The target is a WD40 repeat domain-containing protein from Cytophagales.

Target sequence: MNVQKLDTFGGHRDGVYALEAGPTADSFFSAGGDGMVVRWQLDRPDLGSLVAQVPASVYALHYEQDRNRLWVGQNYEGLHLIDPANRVEVGSLKLTNAAIFDIKQYADTVFVALSDGVVVVLDAQQLAVRRHLKASDQSARCIAINPVERELAVGYSDHQVRIFDLNTLALKHTLSAHVNSVFTVAYTPDFQTLITGSRDARLKSWDAEQGYALRQEVVAHMFAINHVTFSPDGQLMATASMDKSIKIWDAQTLRLLKVVDRARHAGHGTSVNRLLWSAYQNMLLSASDDRTISVWQVGK

Starting binder: MKKIKNVKVNEEQAKKIIDLLFDYAEKEGKLDSFVFLDNMVVDAVSGDSDGDVSGLLEKLEKISPELLKEVLKVIE

Predicted starting complex, target first:
Amino acid sequence: MNVQKLDTFGGHRDGVYALEAGPTADSFFSAGGDGMVVRWQLDRPDLGSLVAQVPASVYALHYEQDRNRLWVGQNYEGLHLIDPANRVEVGSLKLTNAAIFDIKQYADTVFVALSDGVVVVLDAQQLAVRRHLKASDQSARCIAINPVERELAVGYSDHQVRIFDLNTLALKHTLSAHVNSVFTVAYTPDFQTLITGSRDARLKSWDAEQGYALRQEVVAHMFAINHVTFSPDGQLMATASMDKSIKIWDAQTLRLLKVVDRARHAGHGTSVNRLLWSAYQNMLLSASDDRTISVWQVGK
Amino acid sequence: MKKIKNVKVNEEQAKKIIDLLFDYAEKEGKLDSFVFLDNMVVDAVSGDSDGDVSGLLEKLEKISPELLKEVLKVIE
């Protein structure tokens, strides 16, 4: 397996925390500690475009394709909806005094994970709160949606992953998943397996079809796993870590295939916070506390 | 008080320190302001580093003497 650094996108003035696929395969958005929301083109790496600025850090972005709106989580305040083509705000909602860790959408329902343990359930069309789902006093850190099983997975700082019915929001499963905060949850592209990553540096897989029985567990990194994502074809999985590395795994077996670090690959000099595996030429993107975004070609 | 210099930690101590920093930052709503502290700890035990956390301890003294006390217990 070969990994090659293709480019570095600079311009953020603080750590980069969010990456989100844009309206076209060759575009994406980034945001971070500087409150800047930037649109990028993968075929023009030196051209970033500021599409919004908020007066707090941003941990979460969500691009809503069918309405061409970018949802921006302003920590300690709420949500901004941006038309990125025209660079105008088209809506906002004062929501919370908590940090906003994740934003996910299924149909017209938007889920927002907050640091006070609430997941806010919103109507995307009316931009209105439908419900506050509170299952813990500790942060809701990450959200994944399984449209096949019709389930919502939420990772928490109380070390648990909770699985809710996607429509009724009734609690279906509680996984005592880790021994520290669950920073990332993701379903495999076939939605049969849930992957969890934690501040405890462990990577775990769970059988979503068989009541979330534990399948595999790996000590994956030296420090916290910040994010997990999959290649577009679903055969590879990538992890980003506080230990400054990116690791590439076989998505089915959880076998480690490659370590991407500064010494061997000109990798990031600090924590890697977020990944986006683009369908555009199968490029992997990584965002870091070093204020940069790196672009990688992953090949056999 | 004299500056804290040449304080070294191993990987196990670094993990415990990071846990203390995360827990404090999350409880106090200061996650952003603690990002660089976490990175200092990782730097101290990564690559060619010799485990020196003196810069972290100096910053903690200014931020929270109580948190500094907890971190020093890990180093002992």

All structures here are models, and the effects on binding are computed estimates that no experiment has tested.

## Trial 1: I18L

Binder I18, in helix 1, rested against target F223 and M242. The predicted effect of I18L on binding was essentially no change, and the starting design stayed in place. Leucine kept these contacts and added a backbone hydrogen bond to target R199, while binder D23 lost its salt bridge to R199 and binder N39 traded its hydrogen bond with target D289 for contact with T270. These changes may have offset one another.

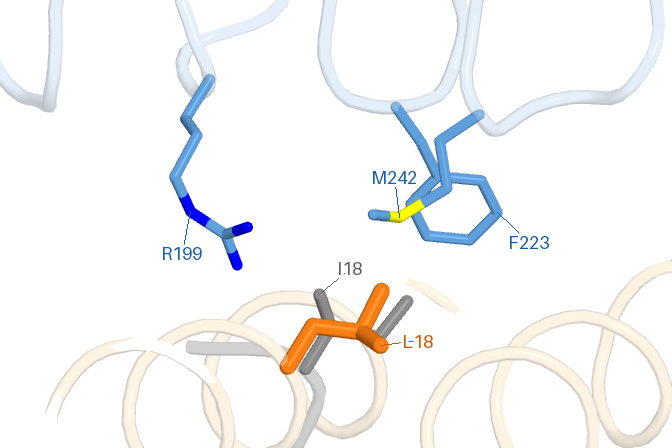
I18L beside target R199, F223 and M242, with the old side chain gray, the new one orange and target residues blue. Each close-up shows one of several predicted models, with close polar atoms joined by dashes; only those that persist from model to model count as bonds in the text.

## Trial 2: F22D/G29V

Binder F22 lay against target F183, R199 and M242, while G29, in a loop, grazed target Y76. Here F22D/G29V lowered predicted binding and was dropped. No reliable binding mode emerged. Replacing an aromatic ring with a small carboxylate probably sacrificed nonpolar packing, although valine could also have strained the loop.

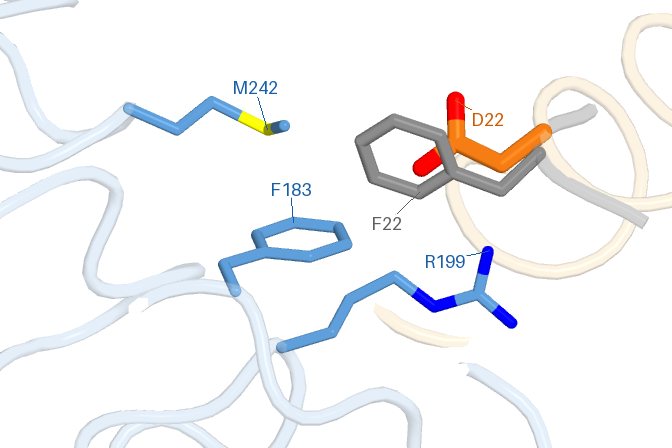
F22D with target F183, R199 and M242.

## Trial 3: D38F/N39D

In helix 2, binder D38 touched target M242, and N39 hydrogen-bonded to target D289. According to the structural model, D38F/N39D increased binding, and it became the best design so far. F38 met M242, a more natural pairing than aspartate with methionine. D39 contacted target T270 but sat near the like charge of D289. The nonpolar gain may have outweighed that repulsion, but neither substitution was tested alone.

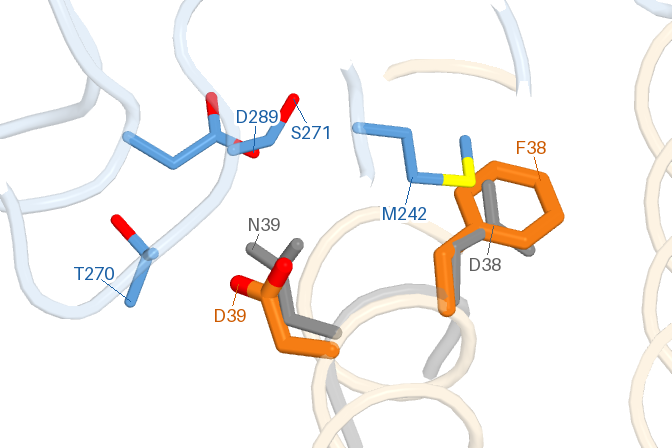
D38F/N39D with target M242, T270, S271 and D289.

## Trial 4: V42I

Binder V42 nestled against target F223, M242 and K244. With V42I, the modeled association seemed to deteriorate, so valine stayed. Isoleucine reached the same residues, but binder D48 lost a salt bridge to K244. The extra methyl group may have crowded an already snug site.

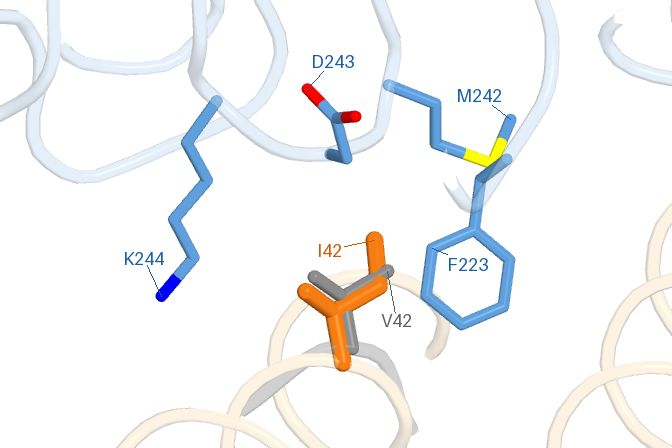
V42I with target F223, M242, D243 and K244.

## Trial 5: E11M

Binder E11, in helix 1, leaned on target M222. The computed result for E11M was a gain in binding, and it was carried forward. Methionine reached target F223 as well as M222, and its flexible, nonpolar chain presumably suited them better than a carboxylate. Binder A14 lost contact with F223, and the bridge from binder D48 to target K244 disappeared here too, so that bridge seemed dispensable.

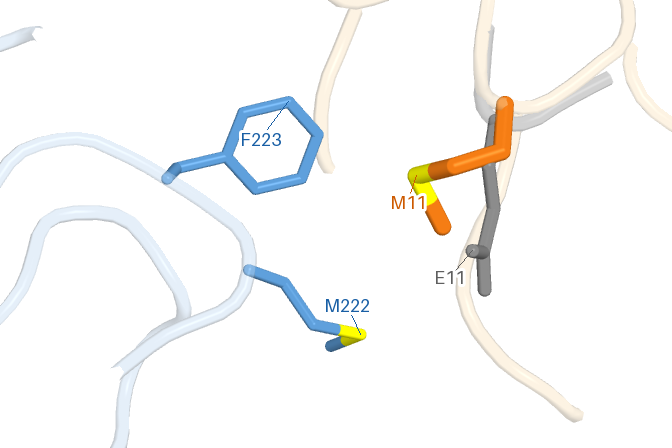
E11M with target M222 and F223.

## Trial 6: L31S/V35I

Binder L31 contacted target F101, and V35 touched target D289. Here L31S/V35I reduced predicted binding and was set aside. Serine only brushed target Y59 and Y76, while I35 met target Y17. Nearby polar contacts rearranged, with binder D19 losing its hydrogen bond to target N180 and binder E26 its salt bridge to target R141. Losing the nonpolar contact with F101 was a plausible cause, though V35I may have contributed.

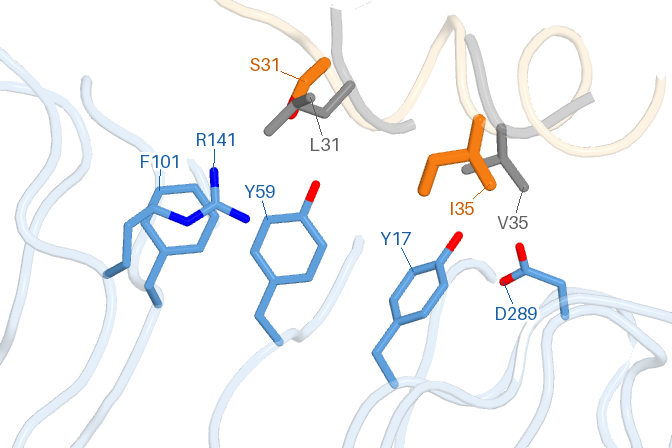
L31S/V35I with target Y17, Y59, F101, R141 and D289.

## Trial 7: F22Y/E26P

Binder F22 sat against target F183, R199 and M242, and E26 hydrogen-bonded to target S139 and S157 and paired with R141. In the model, F22Y/E26P decreased binding sharply, and it was discarded. The binder shifted, Y22 missed F183, and P26 made no lasting contact. Binder M11, D19 and L31 also lost interactions. Proline removed the carboxylate and probably distorted helix 1, but the tyrosine's share could not be separated.

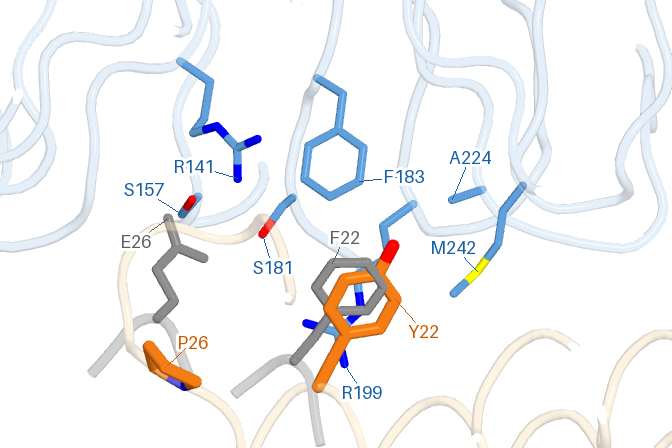
F22Y/E26P with target R141, S157, S181, F183, R199, A224 and M242.

## Trial 8: D19E/D39Y

Binder D19 hydrogen-bonded to target N180 and formed a salt bridge with R199, while D39 touched target T270 near D289. With D19E/D39Y, the predicted association deteriorated greatly, and neither substitution was kept. The model could not place the binder with confidence. Glutamate may have overshot its partners, or tyrosine may have been too bulky.

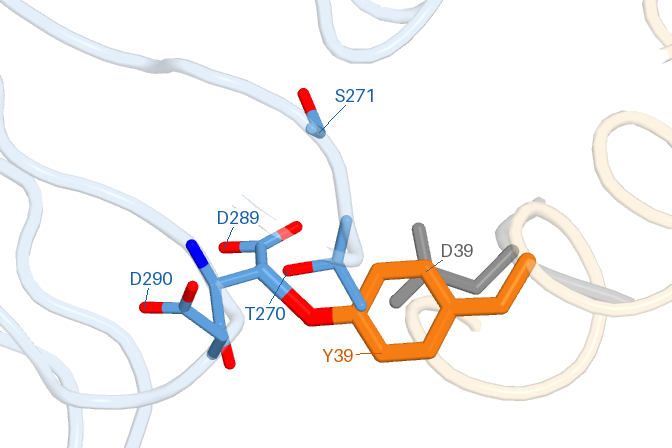
D39Y with target T270, S271, D289 and D290.

## Trial 9: M11F/K15T

Binder M11 covered target M222 and F223, and K15 lay along F223. The prediction for M11F/K15T was a loss of binding, so both original residues stayed. The new side chains kept the same partners, leaving the result unexplained by contacts. A rigid ring may have fitted less well than methionine, or β-branched threonine may have weakened the helix.

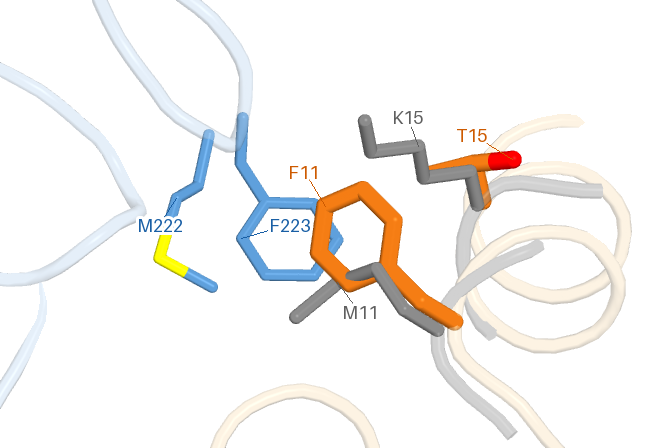
M11F/K15T with target M222 and F223.

## Trial 10: L31F

Binder L31 rested on target F101. Here L31F raised predicted binding and became part of the best design so far. The ring spread across target Y59, A99, F101 and S115, probably filling this partly aromatic pocket more completely. Binder E26 settled against target S157 and the backbone of S139, although its bridge to R141 was lost in this model, as was the hydrogen bond from binder D19 to target N180.

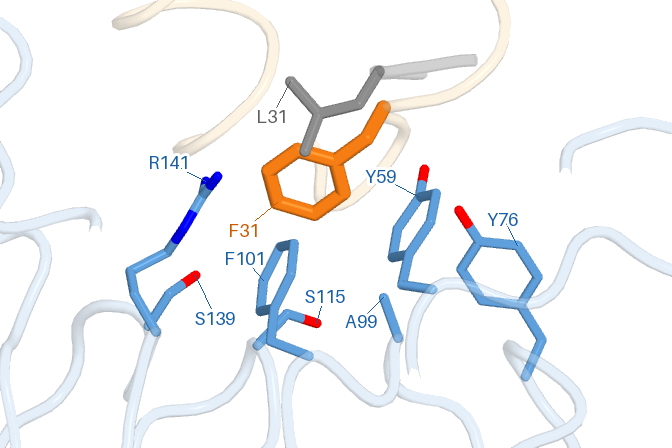
L31F with target Y59, Y76, A99, F101, S115, S139 and R141.

## Trial 11: F38L/S46E

Binder F38 contacted target M242, and S46, in a loop, hydrogen-bonded to target K244. According to the model, F38L/S46E increased binding, and both substitutions were retained. Leucine stayed on M242, while E46 only skimmed target D243 and K244. Binder D19 regained target N180, but binder D39, V42 and V45 gave up some packing. The contacts offered no clear explanation, nor could either substitution be credited alone.

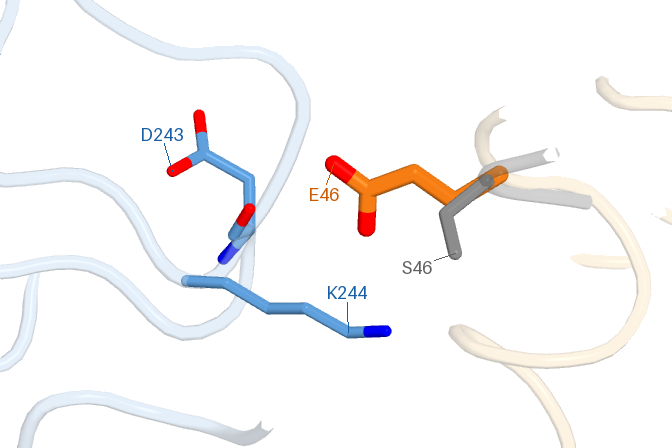
S46E with target D243 and K244.

## Trial 12: I18L

In this newer background, binder I18 still lay against target F223 and M242. With I18L, the modeled association seemed to hold, and isoleucine stayed. Leucine met the same residues, suggesting that this patch accepted either branching pattern.

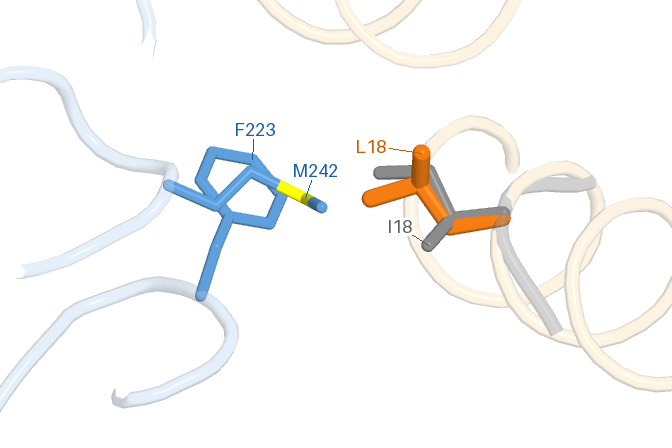
I18L with target F223 and M242.

## Trial 13: D43E

Binder D43 formed a salt bridge with target K244. The computed effect of D43E on binding was negligible, and it was not adopted. Glutamate preserved the bridge, the flexible lysine presumably accommodating the longer side chain.

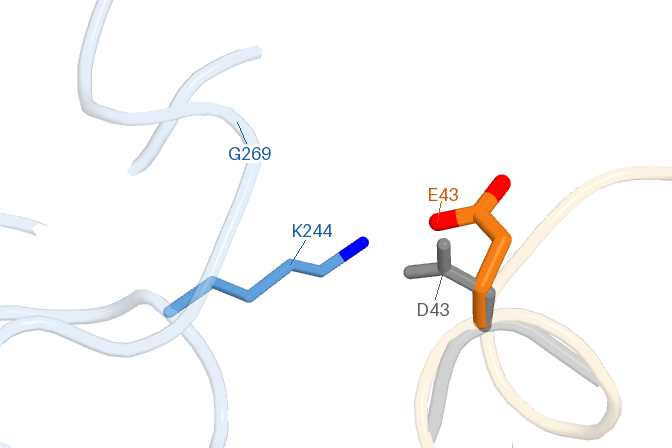
D43E with target K244 and G269.

## Trial 14: E26H

Binder E26 fitted against target S139 and S157, hydrogen-bonding to both and to the S139 backbone, and was again paired with target R141. Here E26H lowered predicted binding drastically and was dropped. No dependable bound arrangement was found. Histidine probably could not replace a carboxylate that both accepted hydrogen bonds and countered the arginine's charge, consistent with the earlier proline variant.

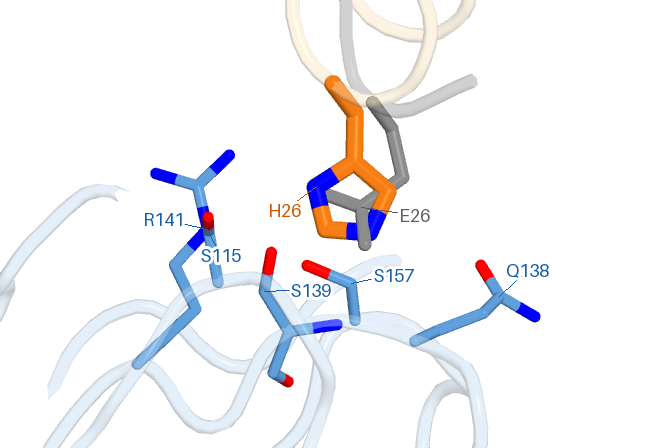
E26H, laid onto the earlier design's pose, with target S115, Q138, S139, R141 and S157.

## Trial 15: F31K

Binder F31 occupied the pocket formed by target Y59, A99, F101 and S115. In the structural model, F31K decreased binding severely, so phenylalanine stayed. The binder's position became uncertain. Lysine would have replaced the ring's packing with a charge in a largely nonpolar site, probably a costly exchange.

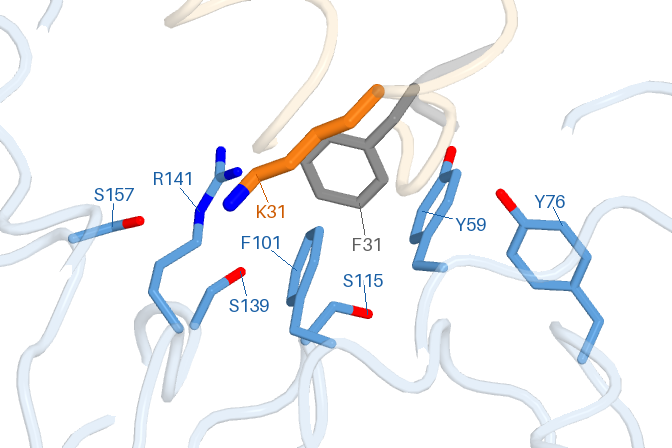
F31K, laid onto the earlier design's pose, with target Y59, Y76, F101, S115, S139, R141 and S157.

## Trial 16: D23W

Binder D23 made a salt bridge with target R199. With D23W, the predicted association deteriorated dramatically, and the substitution was discarded. The model gave no trustworthy placement. Tryptophan removed the charge and added considerable bulk. Since the bridge had vanished in trial 1 at little apparent cost, bulk may have been an important part of the problem.

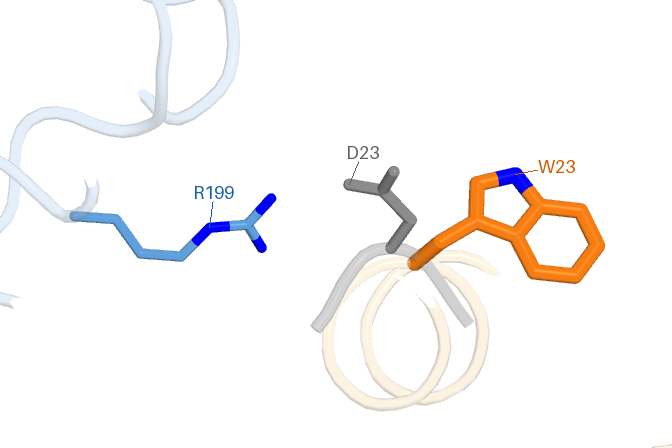
D23W with target R199.

## What the target favors

The best design overall came from trial 11 and differed from the start by E11M/L31F/D38L/N39D/S46E. It was predicted to bind far better than the starting design, with a confidently modeled interface.

Final binder: MKKIKNVKVNMEQAKKIIDLLFDYAEKEGKFDSFVFLLDMVVDAVEGDSDGDVSGLLEKLEKISPELLKEVLKVIE

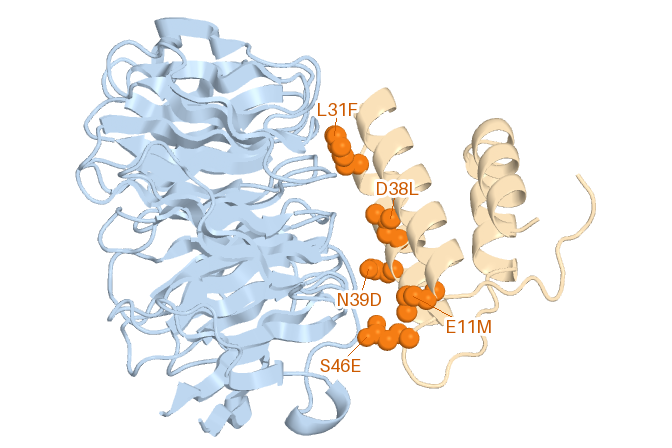
The final complex, with the target pale blue, the binder pale orange and side chains that differ from the start as orange spheres.

The predictions favored nonpolar coverage of target M222, F223 and M242. That meant methionine at binder position 11, isoleucine or leucine at 18, valine rather than isoleucine at 42 and, less certainly, leucine at 38, with K15 alongside F223. Binder F22 extended this surface to target F183, and variants replacing it fared worse, though each carried another substitution. At binder position 31, the pocket around target Y59 and F101 favored phenylalanine over leucine.

The polar contacts were carried largely by the binder's acidic residues: E26 with target S139, R141 and S157, D19 with target N180 and R199, D23 with target R199, and D32 with target S57 and Y59. Either aspartate or glutamate served at binder position 43, opposite target K244. The models argued against replacing binder E26, putting a bulky ring at 23, or introducing a charged or small polar side chain at 31.